# A nanobody against an actinomycete NAD(P)-binding domain-containing protein

Target, an NAD(P)-binding domain-containing protein from Actinomycetes: MRIGILGTGTLAAALGEGWARTGHDVVIGGRSRERAENLARRLGHGALAATPRETVTGRDAVLLAVAWDGVAEMLALAGGSDGALAGT

Starting nanobody, numbered sequentially: EVQLVESGGGLVQPGGSLRLSCTASGMITDIIRMGWYRQAPGNQRELAATILGETVPVYADSVKGRFTISRDKNTVYLQMNSLKPEDTAVYYCHLRFQNILGPIVDYWGQGTQVTVSS

Backbone model:
């Protein structure tokens, strides 16, 4: 499955690691490019860091892994394209 | 099966340019990502640039603004401008794809040396 993860915190790390290890294509986006790159490197298995907009493009599912108070900003950065396949 | 044919590496002075190309052959129906990773001596292999799907370029911060990736069908190109000594590395073509009902598969090129030296 092609999975986008918006957020770089503990939930993103835990689920992202499992999904990358089991053969899903994981792309990670967040406000901090450095944090997204660090997380992608830690996950391994071809996980990729990208911008929020890049992260949601062409994905089968998108996980929104940010604290509630960051949701609106993250969705704005991602361009509003999100979990049509998985729900938001 | 699937084969990657790379070209375009070499020796160039700082500020110079090189263009890498990589063509994927074989039965490939759904390319997830295609692009370039690089590995300098003593370092881990790291992303330089890749295209998600057909149209979405993603660059490492260290090359953004200097490198341009493009794709034409099963061929990907990396135009490298304003080259710096820190760009010296072996550049590996990378293909990630999934055929219908198949697993996600990664293929890597043999690598091409890029050396930026005065």
């Amino acid at each position: 499955m092609r999975i986008g993860i918006l957020g770089t915190g503990t939930l993103a790390a835990a689920l992202g690691e499992g999904w990358a290890r089991t053969g899903h294509d994981v792309v990670i986006g967040g406000r901090s490019r450095e944090r997204a790159e660090n997380l992608a490197r830690r996950l391994g298995h071809g996980a990729l860091a990208a911008t929020p907009r890049e992260t949601v493009t062409g994905r089968d599912a998108v996980l929104l892994a940010v604290a509630w108070d960051g949701v609106a900003e993250m969705l704005a950065l991602a361009g509003g394209s999100d979990g049509a396949l998985a729900g938001t | 099966e699937v084969q990657l044919v790379e070209s375009g590496g070499g020796l160039v002075q700082p500020g110079g340019s090189l263009r890498l190309s990589c063509t994927a052959s074989g039965m490939i129906t759904d390319i997830i990502r295609m692009g370039w990773y690089r590995q300098a001596p003593g370092n881990q292999r790291e992303l330089a640039a890749t295209i998600l799907g057909e149209t979405v370029p993603v660059y490492a911060d260290s090359v953004k603004g200097r490198f341009t990736i493009s794709r034409d069908k099963n061929t990907v190109y990396l135009q490298m401008n304003s080259l710096k000594p820190e760009d010296t590395a072996v550049y590996y073509c990378h293909l990630r794809f999934q055929n219908i009902l198949g697993p996600i598969v990664d293929y890597w090129g043999q690598g091409t040396q890029v050396t930026v030296s005065s």

All structures and binding effects here were computed rather than measured, and they may be mistaken.

## Around the target's D25

The first variant combined Y59D, R96L and I104V, and was predicted to bind worse than the starting design. The binder's R96, in CDR3, had formed a salt bridge with target D25 and a hydrogen bond to the H45 backbone, neither of which a leucine side chain can make. No reliable pose emerged, and the starting design remained the running best.

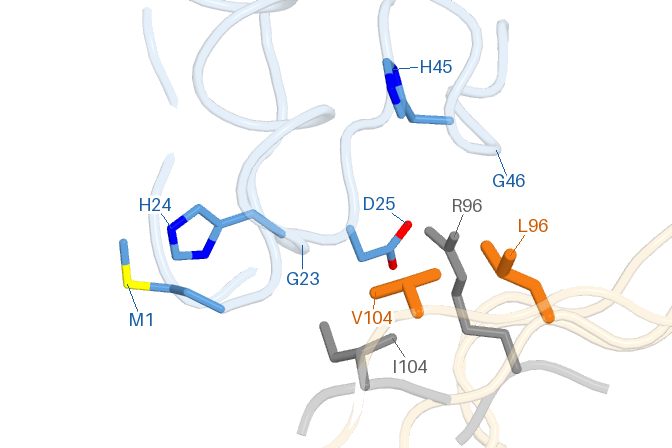
R96L and I104V near target H24, D25 and H45, with old side chains in gray, new ones in orange and target residues in blue. Dashes in these pictures mark polar contacts in a single prediction; the description keeps to bonds found in a majority of the models.

Against the running best, D30E, R96K and I104A also came out worse in the prediction. The charges were preserved, but lysine lacks arginine's broad hydrogen-bonding group, and alanine offers less surface than the isoleucine that had rested on target H24 and D25. Either might have mattered, though the complex was too uncertain to tell.

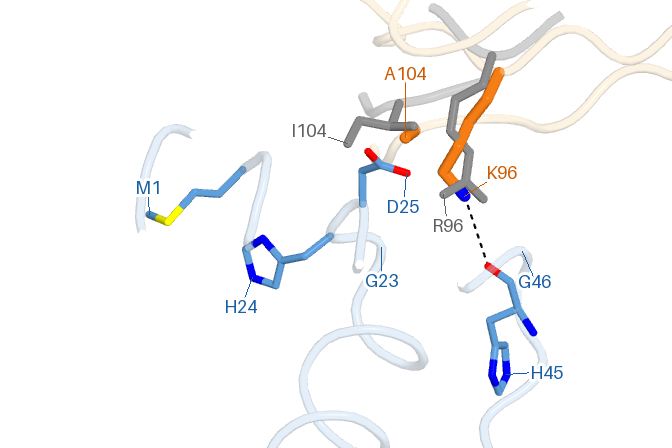
R96K and I104A near target H24, D25 and H45.

Next came I32L, T50S, L52I and Y59W, and predicted binding worsened. The binder's I32 had leaned on target D25, while its T50 and L52 lay against target L48. These fairly conservative swaps may have disturbed that fit, but no trustworthy arrangement was found.

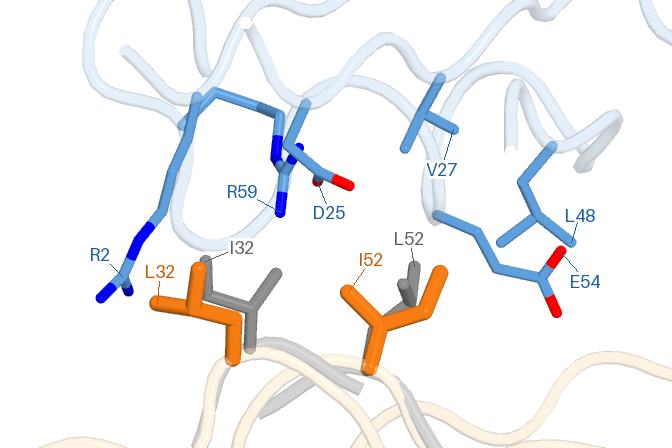
L52I and I32L, overlaid on the earlier pose, near target D25, V27 and L48.

For the complex, R33I, Y59F and R96Y together were expected to reduce affinity. The binder's R33, in CDR1, had paired with target D25 and hydrogen-bonded to the G46 backbone. Removing both arginines took away the aspartate's charged partners, a plausible reason why the binder could not be placed with confidence.

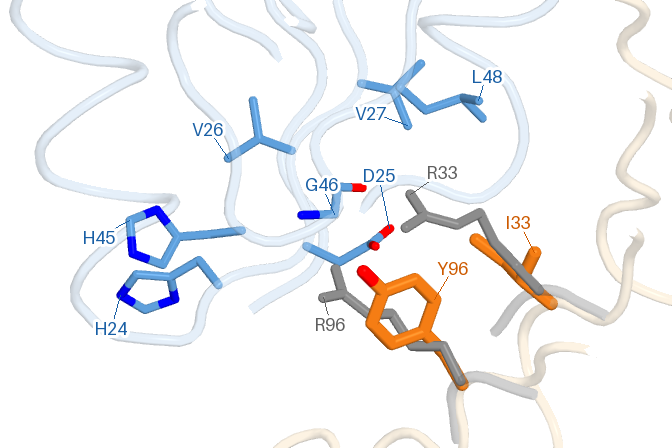
R96Y and R33I, overlaid on the earlier pose, near target D25, H45 and G46.

Consider R33F, T50V and V56T, which weakened modelled binding. Phenylalanine might imitate the binder's R33 in covering target L48, but it cannot supply the charge or the hydrogen bond. The pose was again unresolved, and the starting design stayed in place.

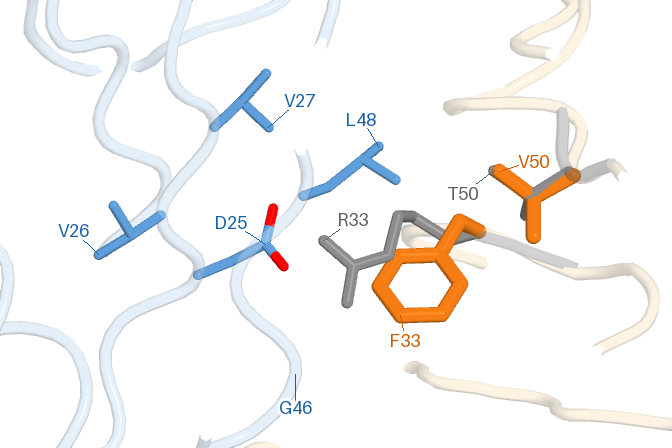
R33F and T50V, overlaid on the earlier pose, near target D25, G46 and L48.

## The L48 patch and its neighbors

Compared with the running best, P57F, V58L and Y59F were predicted to bind better, and all were carried forward. In CDR2, V58 had touched target A50 and E54, whereas the longer leucine lay against L48 and A50, a sensible nonpolar match. Binder F59 kept the backbone hydrogen bond to target R33, which needs no tyrosine hydroxyl, and F57 only grazed the target.

Elsewhere, the binder's R33 gained a hydrogen bond to the target V26 backbone, while its T50 and L52 eased off target L48. No single mutation could be given the credit.

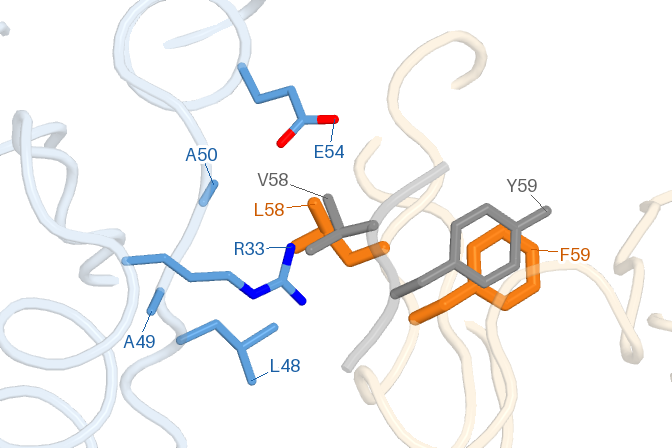
V58L and Y59F near target R33, L48, A50 and E54.

With R33Y, R96G and I104L, predicted binding fell sharply. Both binder arginines facing target D25 were gone again, along with their hydrogen bonds to the target backbone. That loss probably contributed, although there was no dependable structure to inspect.

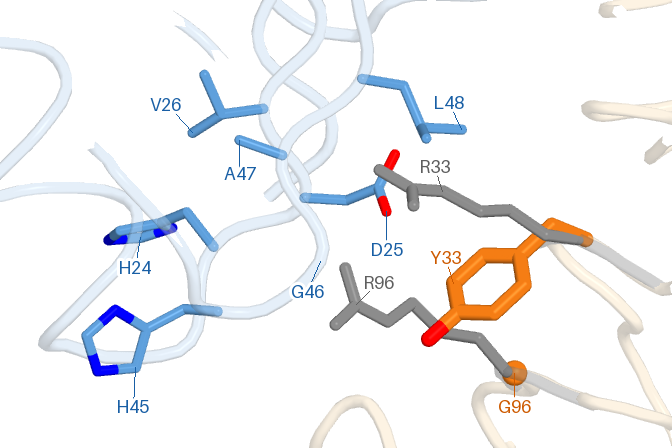
R33Y and R96G, overlaid on the earlier pose, near target D25, V26, H45 and G46.

The G53D, L58V and F59Y variant was computed to lower affinity. The binder's new D53 formed salt bridges with target R2 and R59, where glycine had made no lasting contact. However, valine at 58 withdrew from target L48, and binder I32 lost touch with target R2. The lost packing may have outweighed the new charge pairing.

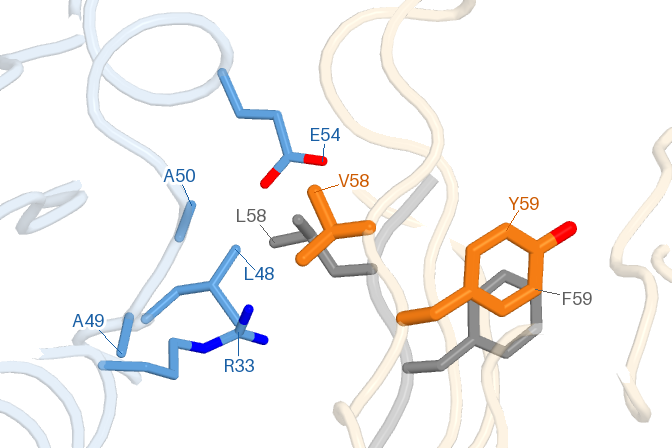
L58V and F59Y near target R33, L48, A50 and E54.

Take I32L, V56I, F59L and R96N, which made modelled binding much worse. Asparagine is shorter than arginine and neutral, so it could not reproduce the binder's salt bridge from position 96 to target D25. With several mutations and no credible pose, that explanation remained tentative.

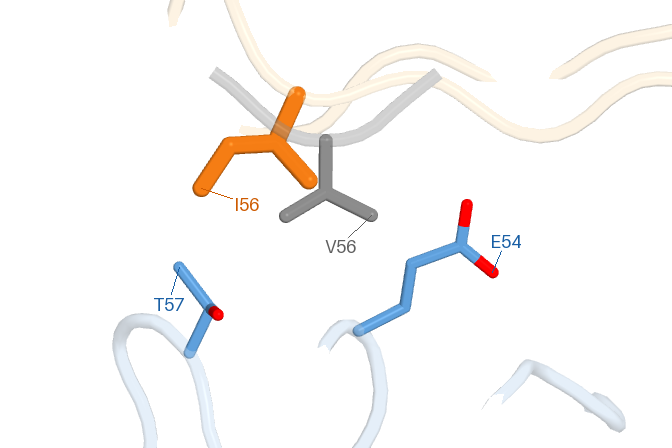
V56I, overlaid on the earlier pose, near target E54 and T57.

Relative to the running best, I32E, L58M and F59Y were predicted to be far worse. The binder's I32 had sat against target R2 and D25, so a glutamate there risked repelling the aspartate. Methionine also replaced the leucine on target L48 and A50 with a more flexible chain. The binder's placement was too doubtful to test either idea.

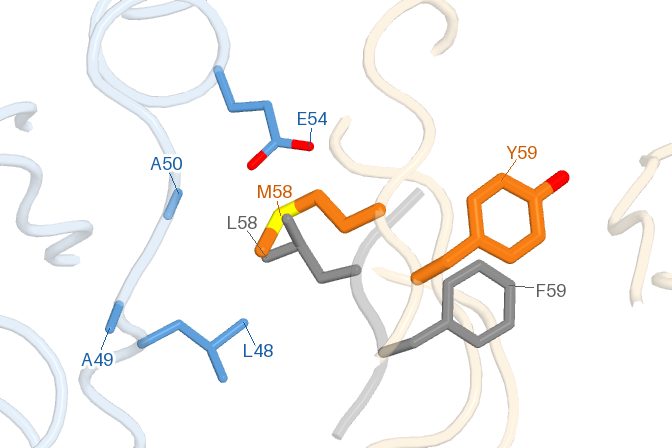
L58M and F59Y near target L48, A50 and E54.

For I32T, V56T and I104L, the forecast was a large loss of binding. Threonines added polarity where the binder's I32 had met target R2 and D25, and where its V56 had met target E54 and T57. Both arginines were intact, yet no convincing complex formed, suggesting that they alone were not enough.

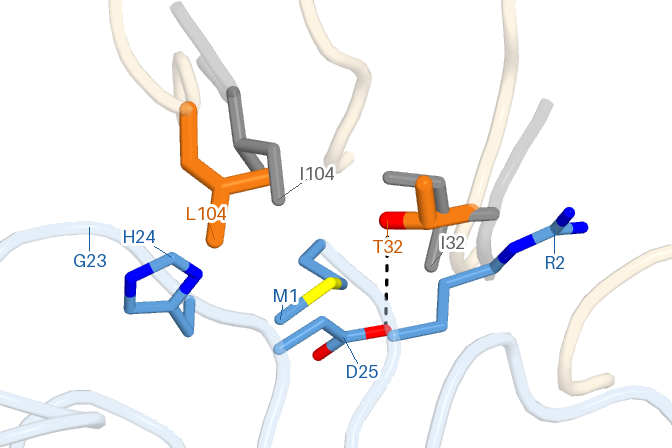
I104L and I32T near target R2, H24 and D25.

Together, L52A, V56I and F57Y were expected to reduce affinity. The binder shifted, bringing its I56 against target V27, L48, A50 and E54, while its Y57 made backbone hydrogen bonds with target R33 and A49. Meanwhile, binder L58 left target L48, and binder D61 lost a salt bridge to target R33. The new contacts apparently did not repay those surrendered, and the running best stood.

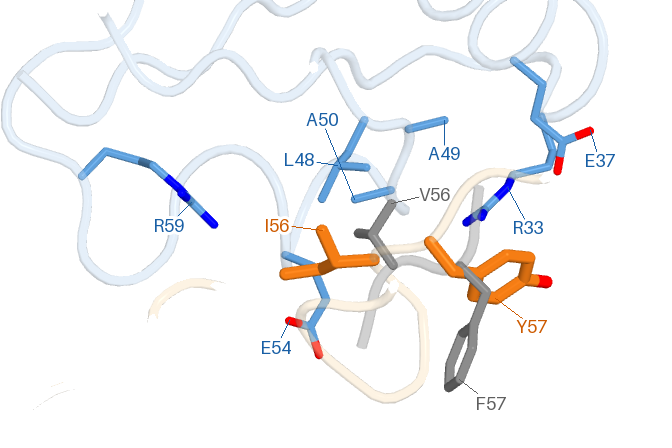
V56I and F57Y near target R33, L48, A49, A50 and E54, with the old binder overlaid on the new pose.

## From the target's N-terminus to G23 and L48

Now consider G53D, F97L, G102R and I104V, which improved predicted binding and gave the new running best. Binder D53 again bridged target R2 and R59, although binder D30 lost its pairing with R2. Where I104 had rested on target H24, the smaller valine settled against G23 and made a backbone-to-backbone hydrogen bond with it. Binder P103 also reached that glycine, while L97 and R102 made no persistent contact.

Less bulk may have let CDR3 approach the target backbone more closely. Still, G53D and I104V had each appeared in a losing variant, so neither guaranteed a gain.

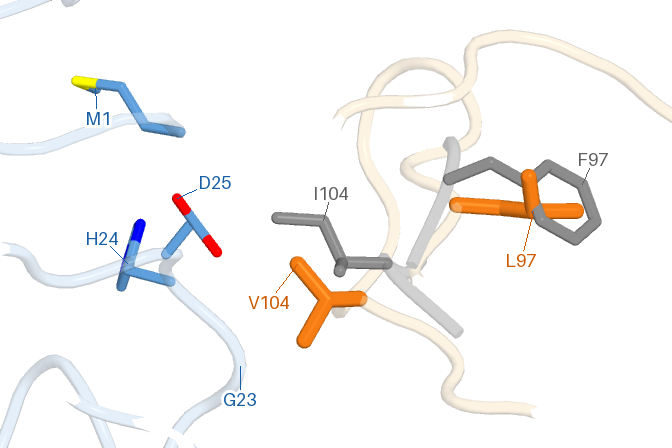
I104V and F97L near target M1, G23, H24 and D25.

Measured against that running best, L58I, V104I and V105I were far worse in the prediction. Binder I58 kept target L48 but lost A50 and E54. Isoleucine at 104 touched target G23, H24 and D25 but gave up the backbone hydrogen bond, and the binder's P103 and L47 lost their packing too. Binder I105 made no lasting contact. Side-chain shape, beyond hydrophobicity alone, seemed to matter.

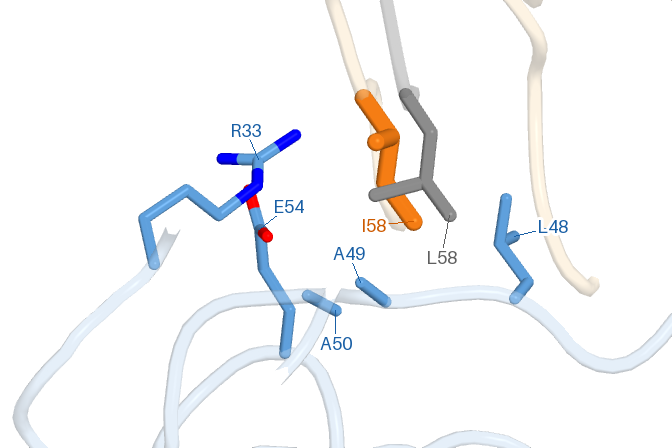
L58I near target L48, A50 and E54.

Then came I32A, R33L, D53N and V104Y, and modelled binding dropped steeply. The binder lost charges that had paired with target D25, R2 and R59, and gained a bulky ring where valine had fitted against target G23. No pose was reliable enough to separate these effects.

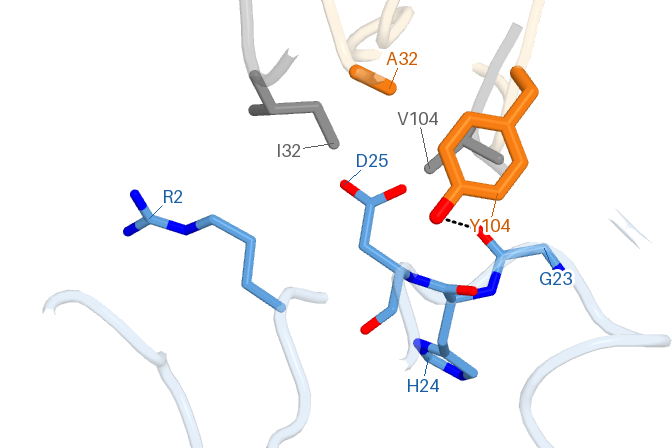
V104Y and I32A near target R2, G23, H24 and D25.

The T29F, E54K and P103R variant was predicted to enhance affinity, and it became the running best. Binder R103 kept proline's contact with target G23 and added a hydrogen bond to the T22 backbone, something proline cannot donate. The binder's F29 and K54 made no steady contacts, so any contribution from them was probably indirect.

Binder D30 also regained its salt bridge to target R2, the I31 backbone bonded to that same arginine, and binder Q98 hydrogen-bonded to the target M1 backbone. The binder's R33 let go of target V26.

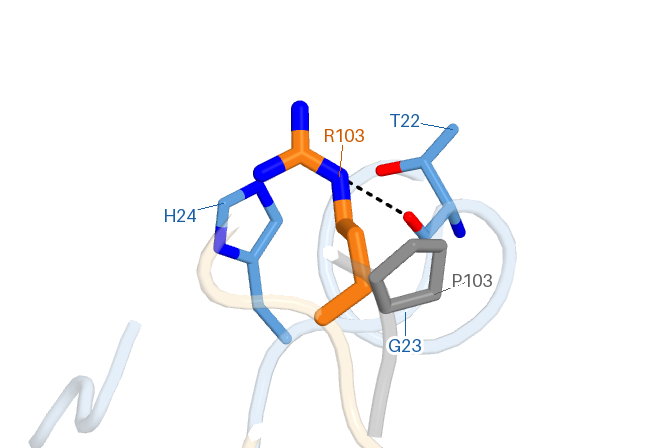
P103R near target T22, G23 and H24.

Consider D30Y, I32T and D53G, which worsened predicted binding. Binder Y30 still hydrogen-bonded to target R2 and lay against it, but without a negative charge, and glycine at 53 abandoned target R2 and R59. Binder T32 touched R2 instead of D25, and the I31 backbone bond disappeared. This basic patch appeared to prefer acidic partners.

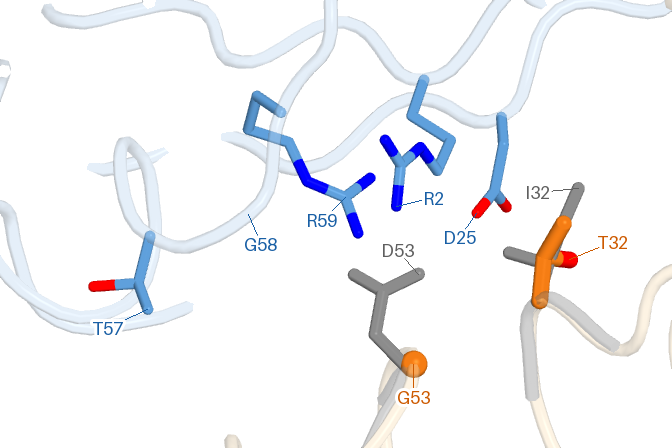
I32T and D53G near target R2, D25 and R59.

## What the target wants from a binder

The overall best design carried T29F, G53D, E54K, P57F, V58L, Y59F, F97L, G102R, P103R and I104V. Its predicted binding was far better than the start's, with moderate confidence in the interface.

Its sequence: EVQLVESGGGLVQPGGSLRLSCTASGMIFDIIRMGWYRQAPGNQRELAATILDKTVFLFADSVKGRFTISRDKNTVYLQMNSLKPEDTAVYYCHLRLQNILRRVVDYWGQGTQVTVSS

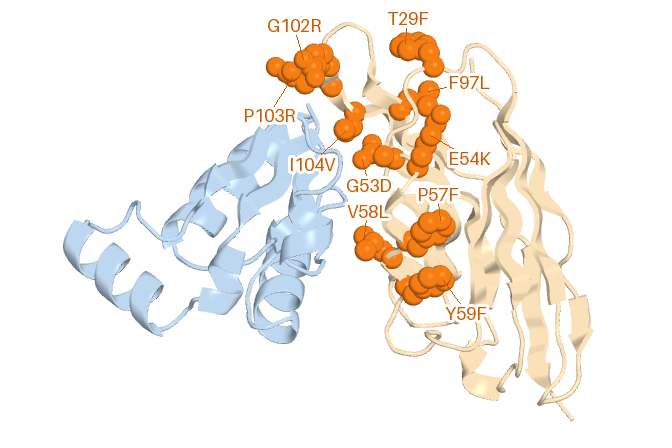
The whole final complex, with the target in pale blue, the binder in pale orange and side chains that differ from the start as orange spheres.

The predictions favored arginines at binder positions 33 and 96, pairing with target D25 and bonding to the backbone at G46 and H45. Every variant replacing either fared worse, as did every variant replacing the neighboring I32. They also favored aspartates at binder positions 30 and 53, facing target R2 and, for D53, R59.

In CDR2, the preferred side chains were leucine at 58, covering target L48 and A50, and valine at 56, against target E54 and T57. In CDR3, a compact valine at 104 accompanied backbone pairing with target G23, and arginine at 103 reached target T22. In the final model, binder R102 also engaged target M1 and formed a salt bridge with D60.

Because mutations always came in groups, these preferences are inferences. On that evidence, the predictions argue against neutralizing the binder's charge pairs, placing an acid beside target D25, or assuming that leucine, isoleucine and valine are interchangeable.